Substitutions in a minibinder against a ChsH2 C-terminal OB-fold domain-containing protein

Target, from Pseudomonadota (possibly one domain of the protein): MGIAYQRCGTCNSTWYFRRSFCPRCGAGAPANVEAKGEGTIEAVTTVTRAPSPEWKAYAPYTMVLVAMPEGFRMMAHAEPGVAIGDKVTAEFVAFGERSIPKFKKT

Starting 72-residue binder: NEEFPDADPYVVIWNTRDTEIKIIVRFNKKKGRALLELYELEDGIYRKKSEYVAPADDEFAIEEGMQRMITN

Predicted starting complex, target first:
């Protein structure tokens, strides 16, 4: 279980959400790669009110935007108290019936 | 937006190094849709930068939409 991303074999750009073609140069057949699961916090928010009953049991929770050293950014949950600039490492936690990445300070 | 008349929208405010980003989610429960709007704070004014529509009853789809907006 890990964080998957794609990399262009032609221009080496990276991105998180799956695409058939590189969004920078248009080349096809991007590589599917697993990230190391580390990064740096670029944005933080605390969600105090869940949008639905299924998520209500998990509020309040912290969400972050993480700059990954692989060259892409991703949004994820994080431990409370993280700040912009913190170095973080992902772990996978249960969230309902899914397993989602949650970052904690390294 | 009259199609999305939610009087109690879900608002998420992100602090970044450079600015504040506000994402507002409004629901149309009759049609089963949610409108996500992203604003950036520029010189004291929120400017709308993008929008995204997701199924109203799919929390993972709403979060995916939010993620697509904020990472773009």

The binder's first strand runs along the target strand bearing Ala43, Val44 and Thr45. Its helix lies across target Trp55, Leu65 and Met75 and reaches the loop residue Phe17. All structures and outcomes here are computed, and none has been checked by experiment. Each trial alters the binder and is compared with the baseline, the best design so far.

Trial 1 puts valine in place of Glu63 and alanine in place of Met66, and is predicted to weaken binding. The original residues rest on target Trp55 and Met75, respectively. Shorter side chains may leave these surfaces uncovered, but the variant has no reliable pose to inspect.

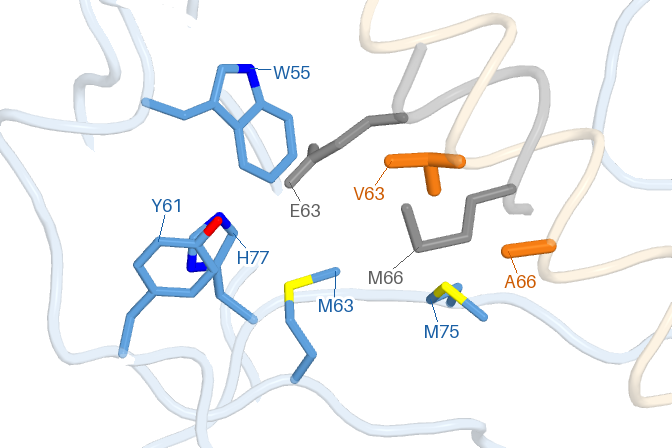
Valine at 63 and alanine at 66 near target Trp55 and Met75, with old side chains gray, new ones orange and target residues blue. These views use one predicted model apiece and draw its polar contacts as dashes; the discussion ignores those that don't recur across predictions.

Trial 2, with valine in place of Tyr10, histidine in place of Ile13, glutamate in place of Thr16 and valine in place of Gln67, is predicted to bind far worse. Tyr10 had covered target Val47, Arg49 and Pro51, and Gln67 target Tyr16, Phe17 and Met75. Valine may be too short for either role, although no dependable pose emerges.

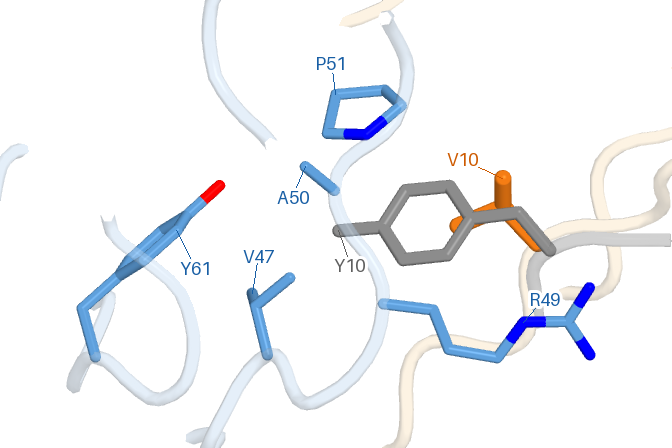
Valine in place of Tyr10, with target Val47, Arg49 and Pro51.

Trial 3 combines arginine in place of Trp14, alanine in place of Glu59, valine in place of Glu63 and aspartate in place of Gln67. It is predicted to weaken binding greatly, and its placement is uncertain. Trp14 had filled a largely nonpolar patch including target Ala43, Val44, Met63 and Met75. Burying a charge there is probably costly, though any of the four substitutions could contribute.

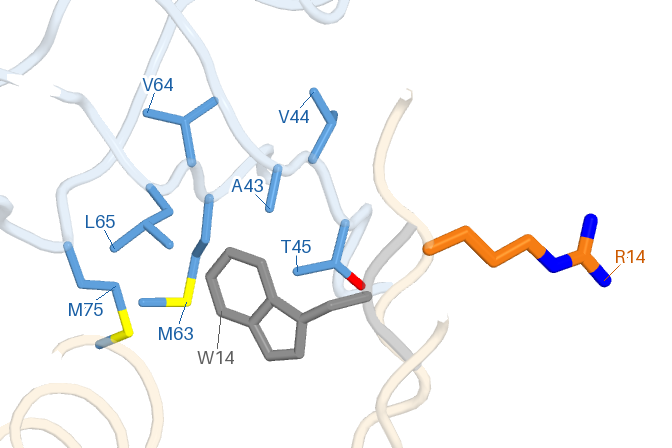
Arginine in place of Trp14, overlaid on the earlier pose, with target Ala43, Val44, Met63 and Met75.

Trial 4 has phenylalanine in place of Lys48 and isoleucine in place of Val53, and is predicted to bind far better. Neither position, both on the fourth strand, steadily touches the target before or after. Elsewhere, binder Glu63 gains target Met75, Gln67 gains target Leu65, and Glu64 forms a salt bridge with target Arg19, while some other contacts lapse. The effect is presumably indirect, perhaps through the binder's own fold. This becomes the baseline.

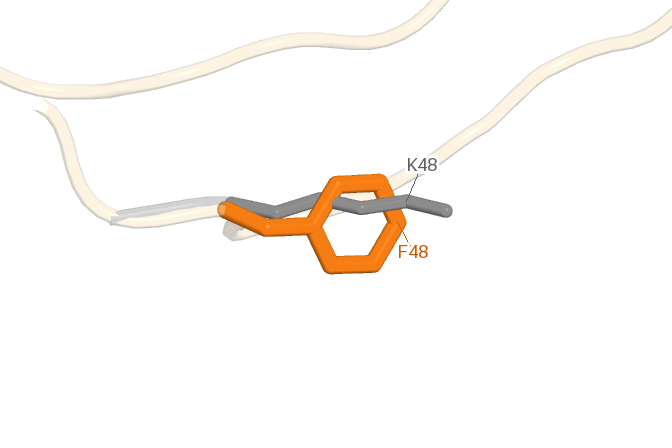
Phenylalanine in place of Lys48, with the old binder overlaid on the new pose and no target residue close enough to draw.

Trial 5 introduces leucine in place of Tyr10, asparagine in place of both Ile13 and Thr16, and leucine in place of Ile70. It is predicted to bind much worse. Position 10 exchanges target Val47 and Pro51 for Arg49, and the salt bridge to target Arg19 disappears. New contacts from Asn16 to target Ala43 and from Leu70 to target Arg73 apparently do not compensate.

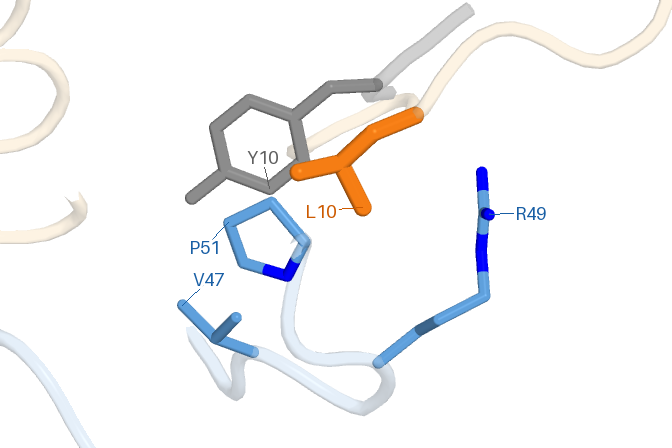
Leucine in place of Tyr10, with target Val47, Arg49 and Pro51.

In trial 6, valine in place of Ile13 and arginine in place of Gln67 are predicted to weaken binding sharply. Gln67 had lain against target Phe17, Leu65 and Arg73, hydrogen bonding to the last one's backbone. A positive charge beside Arg73 may be unfavorable, but there is no trustworthy pose to confirm this.

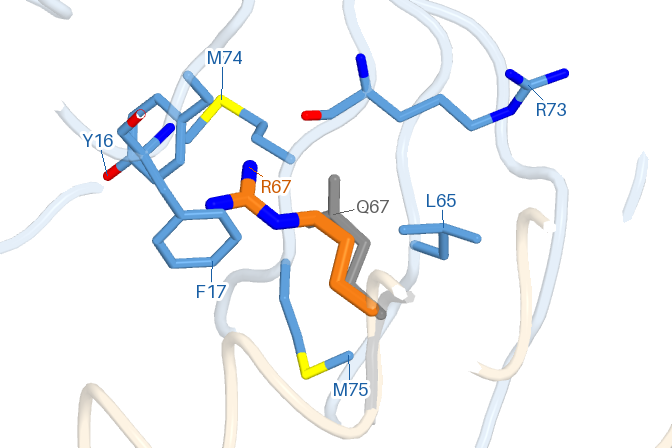
Arginine in place of Gln67, overlaid on the earlier pose, with target Phe17, Leu65 and Arg73.

Trial 7, with serine in place of Ile13 and tyrosine in place of Glu63, is predicted to bind worse. Ser13 keeps the backbone hydrogen bond to target Thr45, and Tyr63 extends beyond target Met75 to Met63, His77 and Ile100. However, the binder shifts, losing the Arg19 salt bridge and Gln67's bond to target Arg73. The ring may fit only at its neighbors' expense.

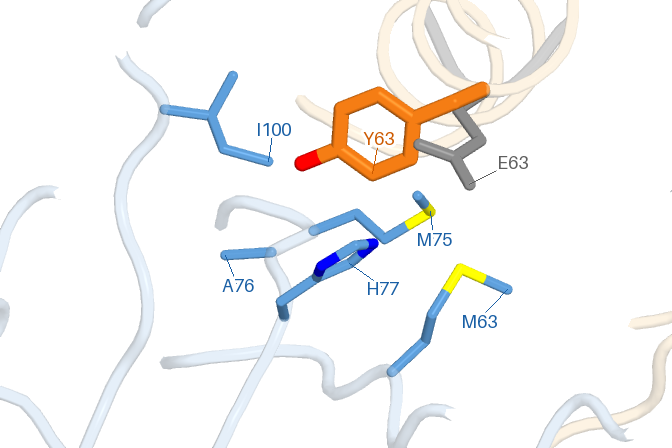
Tyrosine in place of Glu63, with the old binder overlaid on the new pose, near target Met63, Met75, His77 and Ile100.

Trial 8 pairs tyrosine in place of Glu63 with valine in place of Glu64, and is predicted to bind far worse. No convincing pose results. Valine cannot form Glu64's salt bridge to target Arg19 and may not reach target Phe17, but its effect cannot be separated from the tyrosine's.

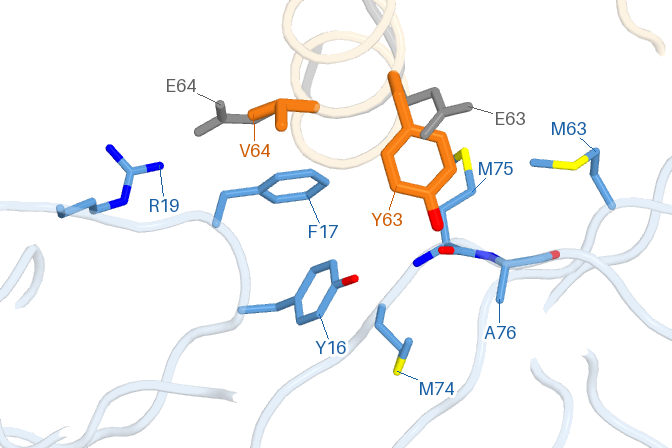
Tyrosine at 63 and valine at 64, overlaid on the earlier pose, with target Phe17, Arg19 and Met75.

Trial 9 puts lysine in place of Glu59 and leucine in place of Ile70, and is predicted to strengthen binding. Glu59 had sat near the like charge of target Glu54. Lysine lays its long chain against target Pro51, Trp55, Tyr61 and Phe95 and hydrogen bonds to His77, while position 70 still only grazes the target. Charge relief and packing at 59 are the likelier explanation. Both substitutions join the baseline, despite loss of the Arg19 salt bridge.

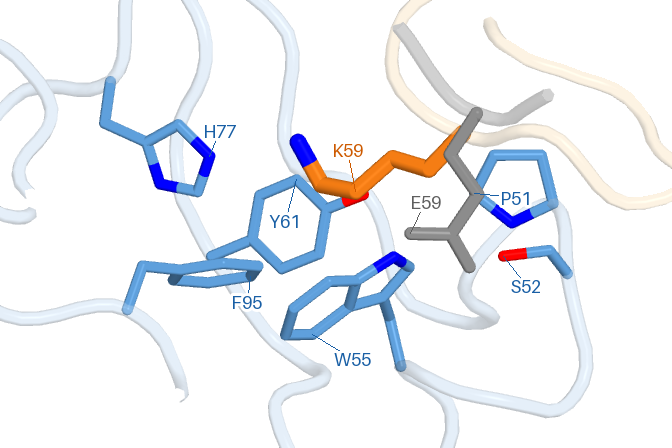
Lysine in place of Glu59, with the old binder overlaid on the new pose, near target Pro51, Trp55, Tyr61 and His77.

Trial 10, with asparagine in place of Asp58 and isoleucine in place of Lys59, is predicted to bind about equally well. Position 58 remains peripheral. Ile59 keeps target Pro51 and Trp55 but gives up Tyr61, Phe95 and His77, suggesting that lysine's charge and reach are dispensable. The baseline stands.

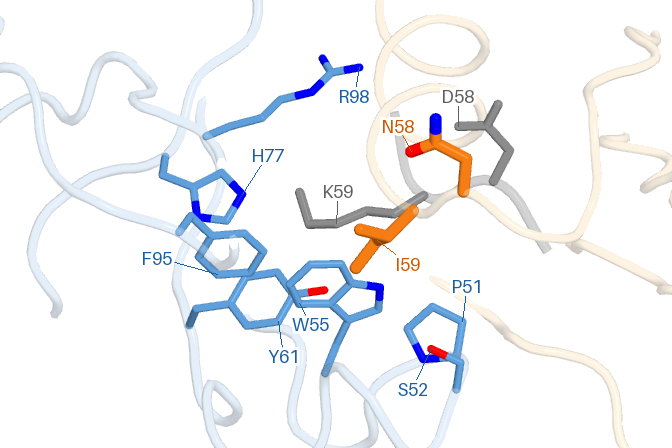
Isoleucine at 59 and asparagine at 58, with target Pro51, Trp55 and Arg98.

In trial 11, leucine in place of both Ile13 and Asp58 is predicted to weaken binding greatly. The backbone bond from 13 to target Thr45 persists and 58 remains marginal, so these contacts explain little. Binder Tyr10 does lose target Val47; losing the strand-favoring isoleucine may unsettle the strand.

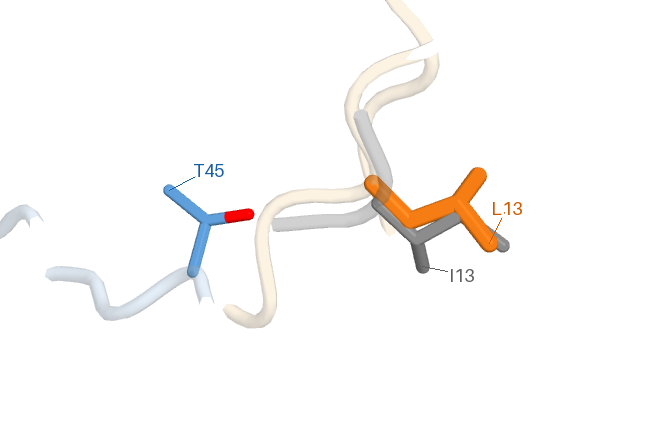
Leucine in place of Ile13, with target Thr45.

Trial 12 has phenylalanine in place of Tyr10 and tryptophan in place of Glu63, and is predicted to bind worse. Phe10 retains tyrosine's contacts and adds target Ala50. Trp63 reaches target Trp55 but forfeits glutamate's hydrogen bond to target Tyr61. Binder Lys59 loses target Pro51, Tyr61 and His77, possibly crowded out by the large ring.

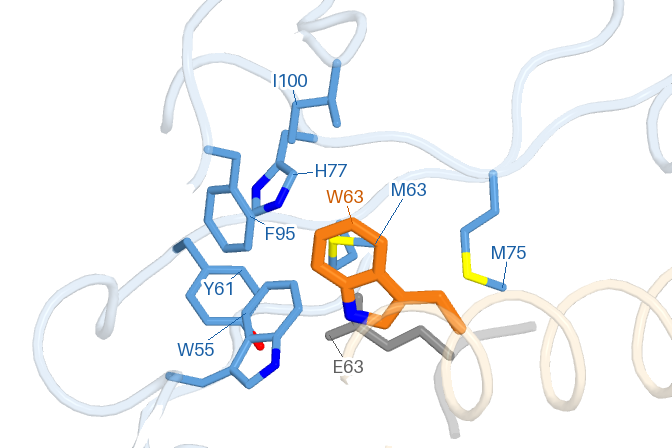
Tryptophan in place of Glu63, with target Trp55, Tyr61, Met63 and Met75.

Trial 13, with asparagine in place of Asp58 and arginine in place of Glu64, is predicted to leave binding essentially unchanged. Asn58 makes no lasting contact, and Arg64 rests on target Phe17 as glutamate did. Charge at 64 seems to matter little in this baseline, which is retained.

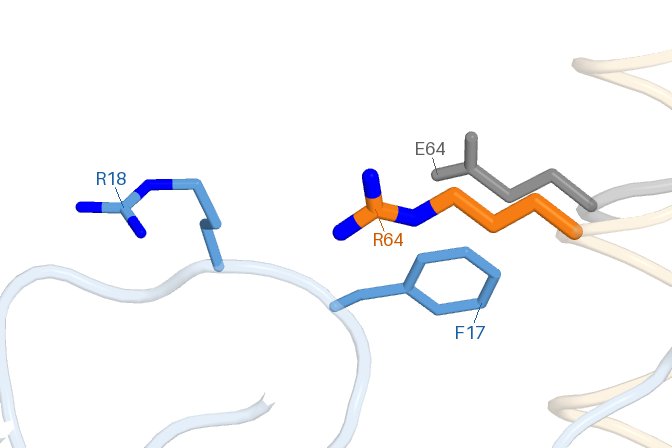
Arginine in place of Glu64, with target Phe17 and Arg18.

Trial 14 puts methionine in place of both Trp14 and Thr71, and is predicted to bind much worse. Met14 keeps target Ala43, Thr45 and Met75 but loses Val44, Met63 and Val64. Met71 keeps the backbone bond to target Arg73 without threonine's packing on Leu65 and Arg73. A flexible chain probably fills the patch at 14 less well than a broad ring, though both losses may count.

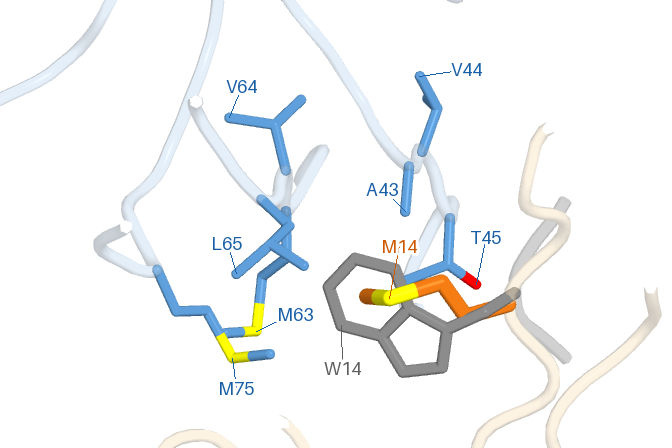
Methionine in place of Trp14, with target Ala43, Val44, Thr45, Met63 and Val64.

In trial 15, glutamate in place of Lys59 and leucine in place of Glu63 are predicted to weaken binding. Position 59 retains only target Trp55. Leu63 still touches target Met63 and Met75 but cannot hydrogen bond to Tyr61, and binder Phe60 loses target Phe95 and Ile100. The result is consistent with an acid being unfavorable at 59.

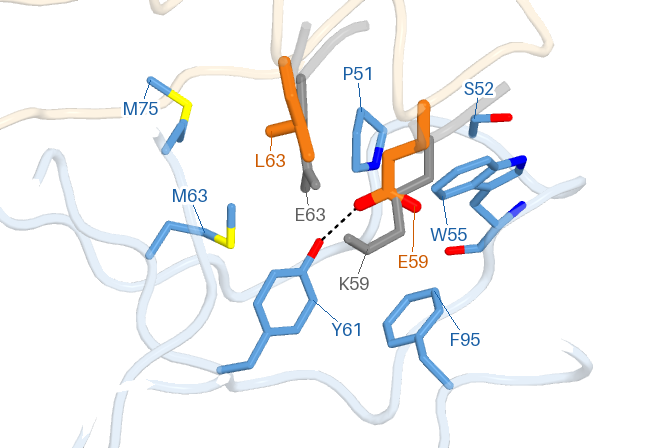
Glutamate at 59 and leucine at 63, with target Trp55, Tyr61, Met63 and Met75.

Trial 16 combines phenylalanine in place of Tyr10, glutamine in place of Glu64, isoleucine in place of Arg68 and tyrosine in place of Thr71. It is predicted to bind worse. Positions 10 and 64 keep their contacts. Ile68 removes a like charge near target Arg19 but scarcely reaches Phe17, and Tyr71 loses target Leu65 and the backbone bond to Arg73. A looser helix end may be responsible.

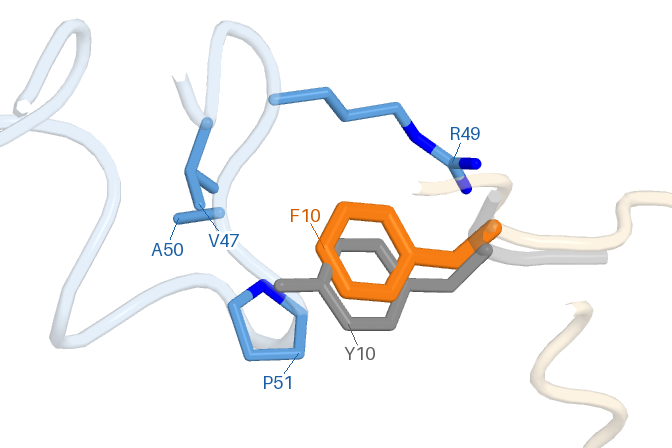
Phenylalanine in place of Tyr10, with target Val47, Arg49 and Pro51.

Trial 17 introduces arginine in place of Asn15, valine in place of Glu40, isoleucine in place of Lys59 and phenylalanine in place of Gln67. It is predicted to bind better. Arg15 preserves the backbone pairing with target Val44, position 40 stays clear of the target, and Ile59 rests on target Pro51 and Trp55. Phe67 trades target Tyr16 and a hydrogen bond to Met75's backbone for packing on Leu65 and Arg73. The ring suits this greasy surface, but its contribution is not isolated. All four substitutions are carried forward.

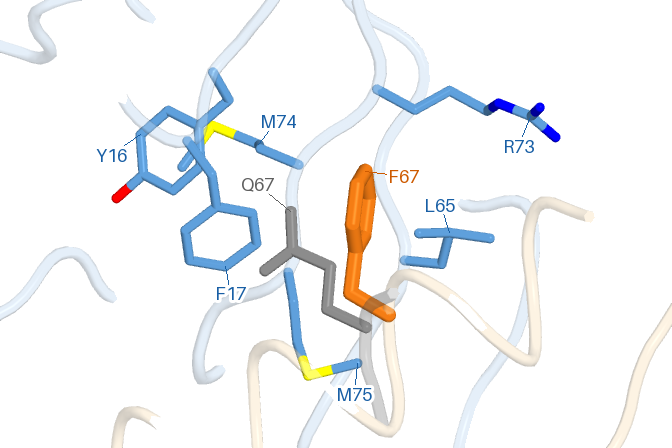
Phenylalanine in place of Gln67, with target Phe17, Leu65, Arg73 and Met75.

Trial 18, with alanine in place of Gly65 and glutamine in place of Phe67, is predicted to bind about as well. Position 65 makes no steady contact. Gln67 regains target Tyr16 and releases Leu65 and Arg73, while binder Asp58 forms a salt bridge with target Arg98. Phenylalanine therefore may not account for the preceding gain. The baseline is kept.

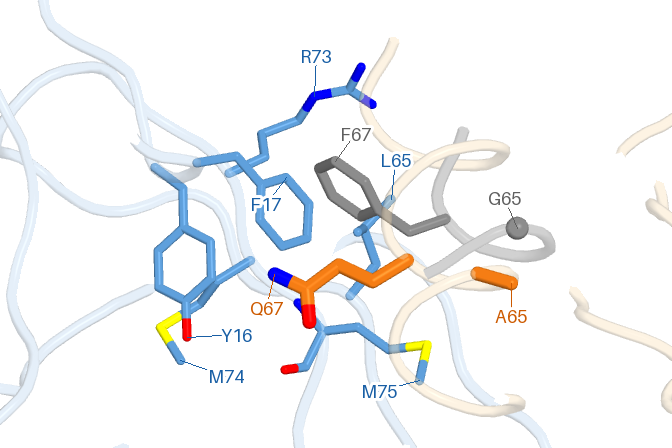
Glutamine at 67 and alanine at 65, with target Tyr16, Phe17, Leu65 and Met75.

The best design comes from trial 17. It carries Arg15, Val40, Phe48, Ile53, Ile59, Phe67 and Leu70, has a confidently modelled interface, and is predicted to bind far better than the starting design.

Final binder: NEEFPDADPYVVIWRTRDTEIKIIVRFNKKKGRALLELYVLEDGIYRFKSEYIAPADDIFAIEEGMFRMLTN

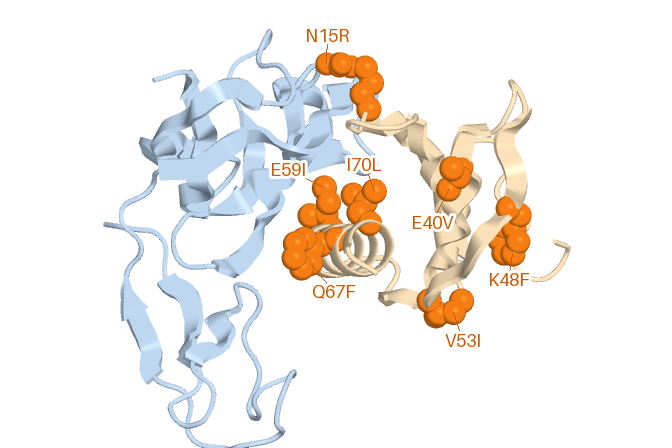
The final complex, with the target pale blue, the binder pale orange and side chains that differ from the start as orange spheres.

Overall, the predictions favor a binder strand that hydrogen bonds through its backbone to target Val44 and Thr45, with tyrosine at 10 over Val47 and Pro51, isoleucine at 13, and tryptophan at 14 on the patch around target Met63 and Met75. On the helix they favor lysine or isoleucine at 59 against target Pro51 and Trp55, glutamate at 63, glutamine or phenylalanine at 67 against target Phe17 and Met75, and threonine at 71 beside target Leu65 and Arg73. Position 64 accepts a long side chain of either charge. Phe48 and Ile53 together bring the one large predicted gain without steady target contact.

The predictions disfavor replacing Tyr10, Ile13, Trp14 or Thr71, an acid at 59, hydrophobic or aromatic residues at 63, and valine or a charge at 67. Because every trial changes several residues, these preferences remain inferences from combinations.